# A minibinder against ribosomal protein bS6

We begin with a helical minibinder of 64 residues, lying against the strands of its target, the small ribosomal subunit protein bS6 from Pseudomonadota. Every structure and outcome here is computed rather than measured.

Target sequence: MALYEHVFLARQDLSQSQVDALAAAATEIVESNQGKVTKTETWGLKNLAYKIKRNRKAHFVMLNIECAGDVVAELERQTQINEDVIRYMTIRVDEHETGPSVMMRKNDRDQRRRRDREN

Starting design: QNYEVLENMSKSVLQRLASFPPNKEGFEQFKLTLDILAHSAGGKGRYTDKEFLELWKYVKKEYQ

Folding the sequences together gives this model.
């Protein structure tokens, strides 16, 4: 058993409910194989610095995962063949951060600043 | 330099990236992780291998 961070990028043209379904499918792969997804973060639809599979934007999703290494291999195999996912990575980590990630905190600050300017 | 991208990565990821052995496999894992997270961070797009190596040396210095 080890700790992982898994990030996937989904096609820009998906609805939020479709993106949520992708996160749920990834969670099911992990949890049906005696792993656990301890945090799911949707980082939102973001511009890409360059096109990936004809997308200029992508939906970013992050999962904190606790599982055996062969479960990561299966997750990545299923993710690779999923046409809705244009990129992904998994990295082993020594610990997961409690609370929201730096990216979630950054998104919150950016939304607050935009609202303040509009007012 | 292009170090601003690192501000959007978790400390545990940065520490793990710093701990990879200085070999081809460690470098390839660093490149994949940074490339994906750089898109989320709004950093520079395509990094060259030289730029990746410079960033990795910096991460090893600061987060080991």
């Amino acid at each position: 058993m080890a700790l992982y961070e898994h990030v996937f990028l989904a096609r820009q043209d998906l609805s939020q409910s479709q993106v949520d379904a992708l996160a749920a499918a990834a969670t099911e792969i992990v949890e049906s194989n005696q792993g656990k997804v301890t945090k799911t973060e949707t980082w939102g639809l973001k511009n890409l610095a360059y096109k990936i599979k004809r997308n200029r934007k992508a939906h970013f999703v992050m999962l904190n995962i606790e599982c055996a290494g062969d479960v990561v291999a299966e997750l990545e195999r299923q993710t690779q063949i999923n046409e809705d996912v244009i990129r992904y990575m998994t990295i082993r980590v020594d610990e997961h951060e409690t609370g929201p990630s730096v990216m979630m905190r950054k998104n919150d600050r950016d939304q607050r600043r935009r609202r303040d300017r509009e007012n | 330099q292009n170090y601003e991208v690192l501000e959007n990565m978790s400390k545990s990821v940065l520490q793990r990236l710093a701990s990879f052995p200085p070999n081809k496999e460690g470098f390839e894992q660093f490149k994949l992780t940074l490339d994906i997270l750089a898109h989320s961070a709004g950093g520079k797009g395509r990094y060259t291998d030289k730029e990746f190596l410079e960033l990795w040396k910096y991460v090893k210095k600061e987060y080991q």

The binder's third helix crosses target W43, F60 and M89 and reaches the loop carrying Y50. Its second helix rests on target I91, and its first meets target M103. Each round starts from the best design so far, and substitutions carry forward only where we say so.

Round 1. V13I lengthens a second-helix valine that rests on target I91. Computed binding is essentially unchanged. Isoleucine also reaches target E5, while binder S10 loses target E97, so an extra methyl group seems tolerated without net benefit.

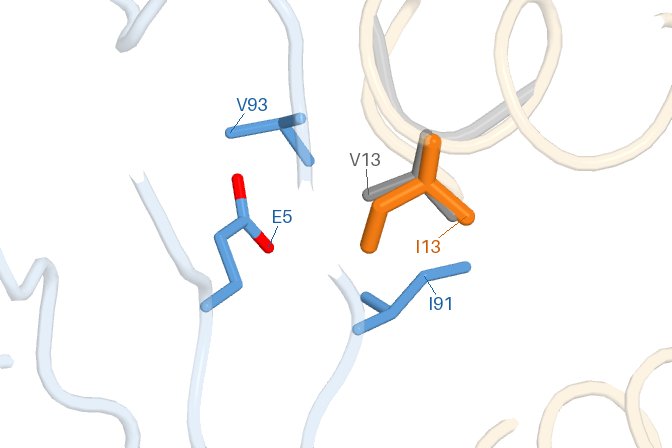
V13I beside target E5, I91 and V93, with the old side chain gray, the new one orange and the target's residues blue. The close-ups each come from a single predicted structure, whose polar contacts are dashed; the discussion ignores those that don't recur across predictions.

Round 2. M9Y replaces a loop methionine that only grazes target V102. Predicted binding stays about level. The variant cannot be placed reliably, so we have no structural explanation.

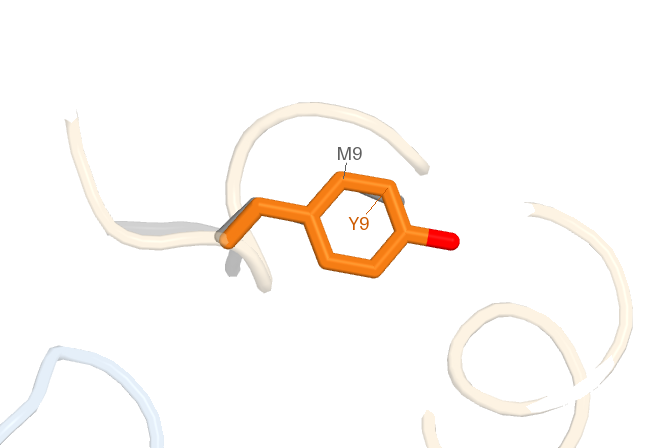
M9Y, with no target residue near enough to draw.

Round 3. L37Y changes a third-helix leucine lying against target W43. The modelled interaction gets much stronger, and we keep the substitution. Tyrosine retains that contact, reaches target M89 and hydrogen-bonds to target E5, while binder R16 gains a salt bridge with target D94. A ring tipped with a hydroxyl probably suits this hydrophobic patch with its acidic edge.

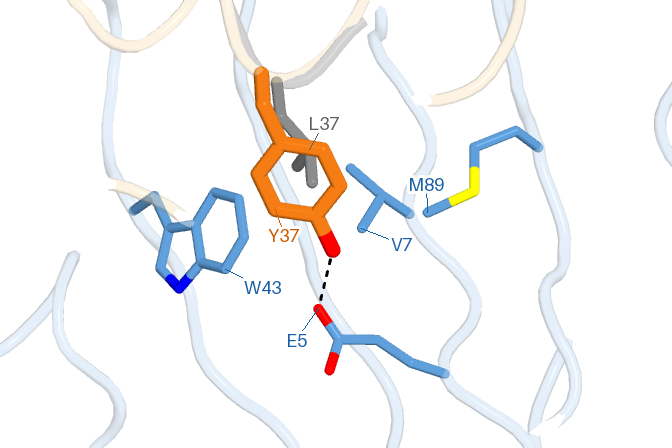
L37Y among target E5, V7, W43 and M89.

Round 4. L17W alters a second-helix contact with target I91, and H39L replaces a third-helix histidine nestled among target L48, A49, Y50, I52 and F60. Computed binding goes down. Tryptophan finds no stable partner, while leucine loses target F60 and the hydrogen bond to the A49 backbone. Either substitution could be responsible.

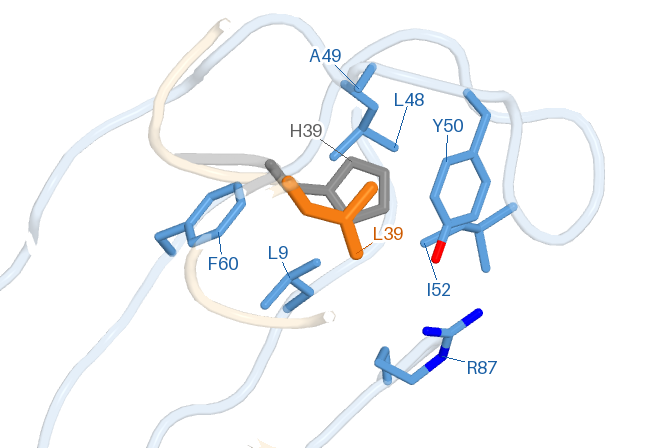
H39L with target L48, A49, Y50, I52 and F60.

Round 5. V13W enlarges the valine on target I91, and F20H changes a loop residue that now has no consistent target contact. The predicted effect is strongly negative. No dependable arrangement emerges, so crowding at binder position 13 is only a guess.

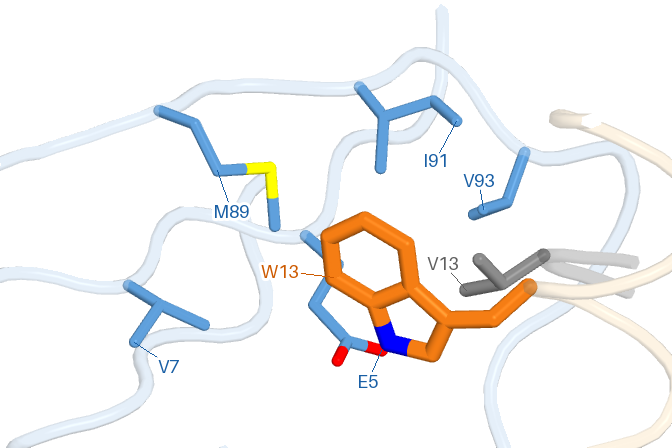
V13W overlaid on the earlier pose, near target E5, M89 and I91.

Round 6. S40G removes a third-helix side chain that touches target F60. The predicted effect is roughly neutral. Glycine just brushes target K46, and binder Q29 loses its hydrogen bond to the backbone of target T90. The serine apparently contributes little.

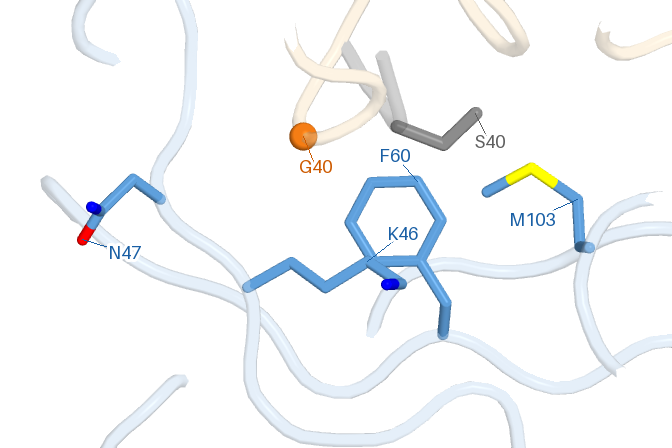
S40G near target K46, N47, F60 and M103.

Round 7. Y37W replaces the tyrosine that bonds to target E5 and touches W43 and M89. Predicted binding is weaker. Tryptophan keeps both hydrophobic partners and adds target V7, but the E5 bond disappears, along with contacts made by binder Q29, L32 and H39. Extra surface seems a poor trade for the hydroxyl.

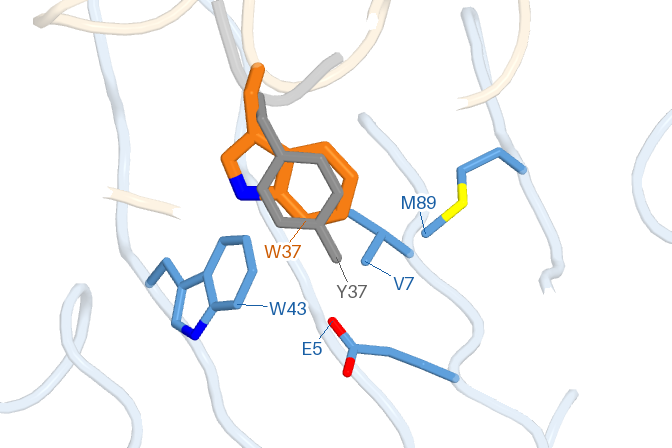
Y37W among target E5, V7, W43 and M89.

Round 8. Y37R changes that same tyrosine, while H39F replaces the histidine bonded to the backbone of target A49. Computed binding goes down sharply. Arginine forms a salt bridge with target E5 but leaves M89, and phenylalanine loses target L48 and A49. The new charge pair apparently cannot cover the combined losses.

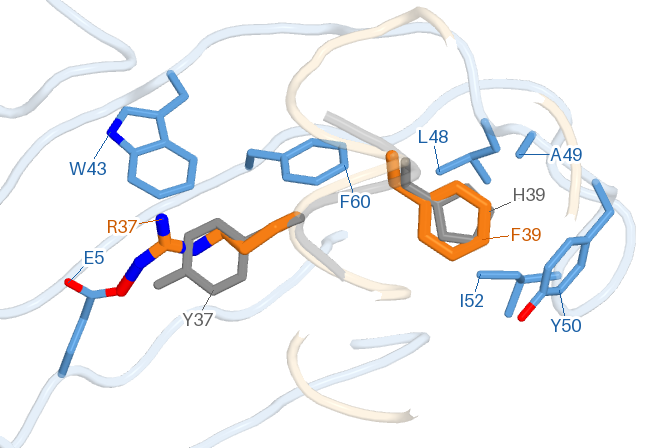
H39F and Y37R with target E5, W43, A49, Y50 and F60.

Round 9. T33Y puts a ring where a third-helix threonine meets target M89. The modelled interaction gets weaker. Tyrosine adds target I91, but binder L32 loses target M89 and binder Q29 loses its bond to target T90, suggesting that the bulk unsettles its neighbors.

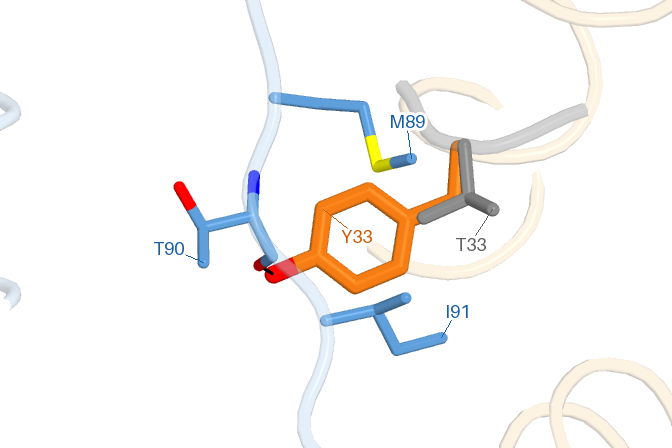
T33Y beside target M89, T90 and I91.

Round 10. L32Q makes a third-helix contact with target M89 polar, and Y37L restores leucine in place of the tyrosine bonded to target E5. Predicted binding is much weaker. The binder's placement is uncertain, but undoing round 3 could explain the drop, leaving glutamine's share unknown.

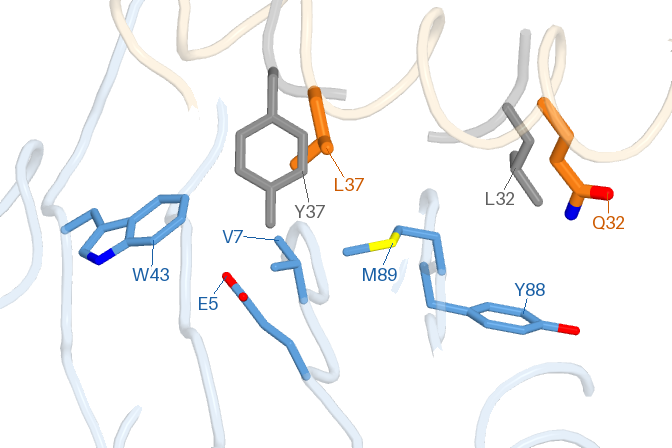
Y37L and L32Q with target E5, W43, Y88 and M89.

Round 11. V13F sets an aromatic ring where valine touches target I91. Computed binding goes down steeply. Phenylalanine gains target M89, yet binder S12 loses its bond to the backbone of target E95, and binder R16 its salt bridge with target D94. The ring may wedge the second helix away from that loop.

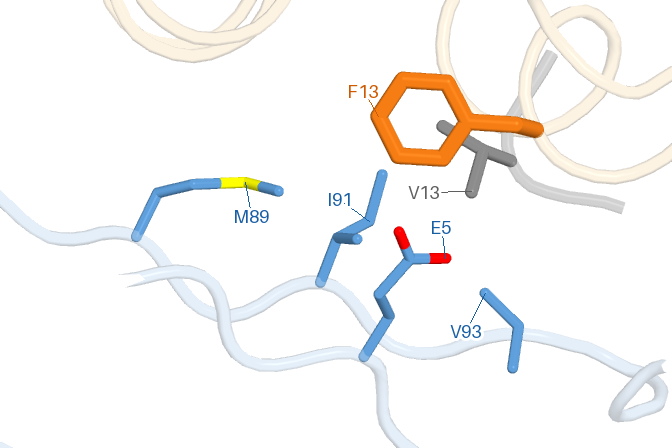
V13F beside target E5, M89, I91 and V93.

Round 12. S40D puts a charge where serine meets target F60, and R46K swaps a loop arginine resting on target Y50. The predicted effect is large and negative. Without a trustworthy structure, we can only suspect the cost of burying an acid beside an aromatic ring, and the lysine may matter too.

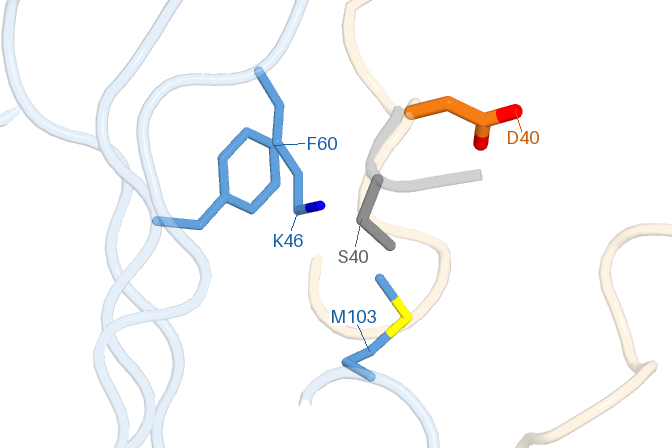
S40D overlaid on the earlier pose, near target K46, F60 and M103.

Round 13. V13Y enlarges the residue on target I91, while Y37N shortens the one spanning target E5, W43 and M89. The modelled interaction gets far weaker. The new contacts are uncertain, though earlier rounds suggest that both the added bulk and the lost tyrosine hurt.

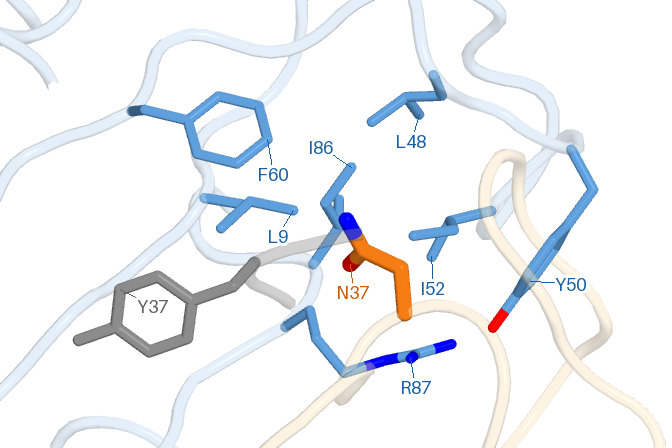
Y37N overlaid on the earlier pose, with target L48, Y50, F60 and R87.

Round 14. N8Y replaces a first-helix asparagine that touches target M103 and bonds to K106, and V13A trims the valine on target I91. Computed binding hardly moves. Tyrosine lies against both of asparagine's partners, and alanine still reaches I91. Binder E7, S10 and S12 gain polar contacts while Q29 loses one, so gains and losses may cancel.

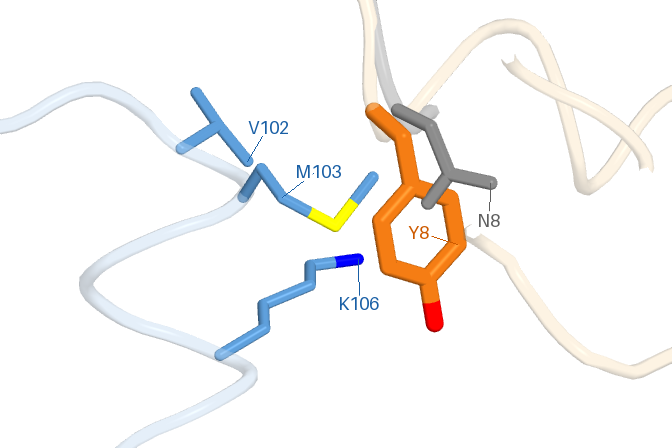
N8Y beside target V102, M103 and K106.

Round 15. N8Y again replaces the asparagine on target M103 and K106, now with G45Y at a loop glycine that skims target A49. Predicted binding is much stronger, and both substitutions carry forward. Binder Y8 lies along target M103 and K106, binder E7 pairs with that lysine, and binder S12 bonds to the backbone of target D94. Those contacts also appear in round 14, however, and binder Y45 still only skims the target, so the contacts leave the gain largely unexplained.

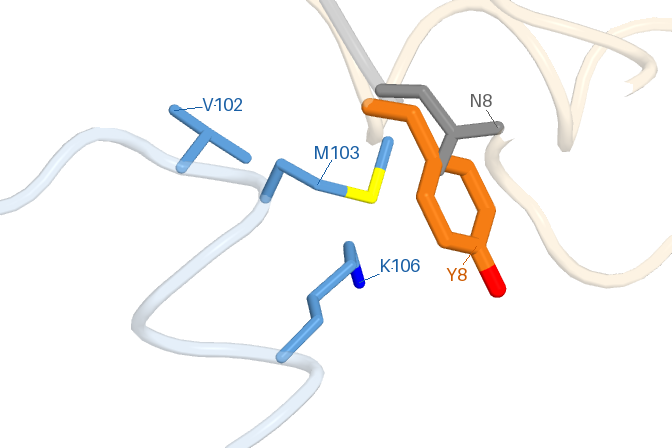
N8Y with target V102, M103 and K106.

Round 16. V13W, this time alone, replaces the valine on target I91. The predicted effect is strongly negative. Tryptophan bonds to target E5 and touches V7, M89 and I91, but binder S10 and S12 lose their hold on target D94, E95 and E97. As in round 11, a large ring seems to pry the binder off that loop.

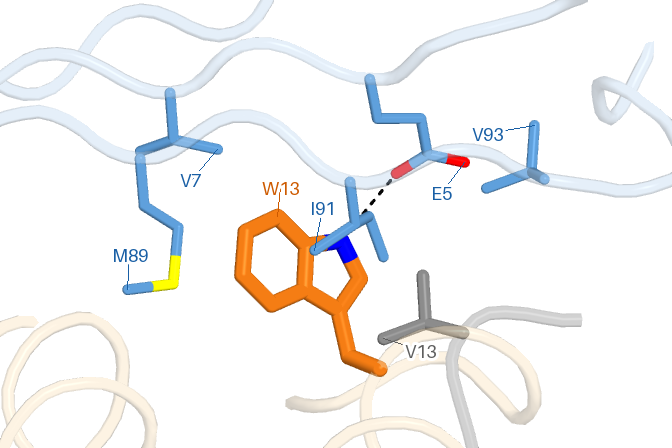
V13W among target E5, V7, M89, I91 and V93.

Round 17. T33V changes the threonine on target M89, and S40G removes a side chain now touching target W43, F60 and M103. Computed binding goes up, and we keep both. Valine spans target M89 and I91, glycine retains a bond from its backbone to target K46, and binder F20 regains target I91. S40G was neutral in an earlier design, so the more hydrophobic valine may be responsible, but it is never tested alone.

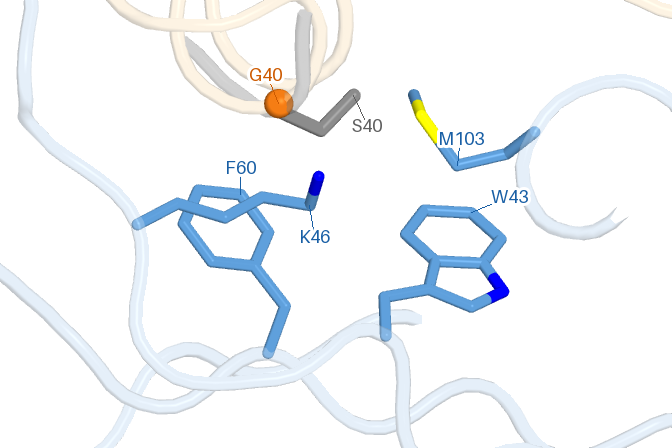
S40G near target W43, K46, F60 and M103.

The best design overall carries N8Y, T33V, L37Y, S40G and G45Y. Its predicted binding is far stronger than the starting design's, and its interface is modelled with confidence.

Final design: QNYEVLEYMSKSVLQRLASFPPNKEGFEQFKLVLDIYAHGAGGKYRYTDKEFLELWKYVKKEYQ

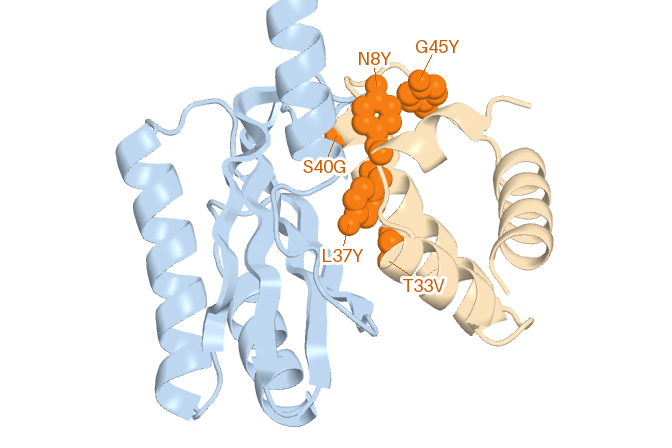
The final complex, with the target pale blue, the binder pale orange and the side chains that differ from the start as orange spheres.

So what does this target want? The predictions favor a third helix that covers the target's strands around M89 with hydrophobic side chains, here L32, V33 and I36. The clearest preference is for tyrosine at binder position 37, joining target W43 and M89 to a hydrogen bond with E5. The favored designs also keep histidine at 39, bonded to the backbone of target A49, and serine or glycine at 40.

On the second helix, the predictions favor a modest aliphatic residue at 13, which seems to let binder S12 and R16 reach the target's R92 to E95 stretch. Tyrosines at binder positions 8 and 45 are favored as a pair.

They argue against aromatic rings at binder position 13, tyrosine at 33 and replacing Y37. Less certainly, since these substitutions come paired with others, they disfavor replacing H39 or placing an acid at 40. A larger side chain can touch more of this target and still weaken predicted binding, so watch what its neighbors lose.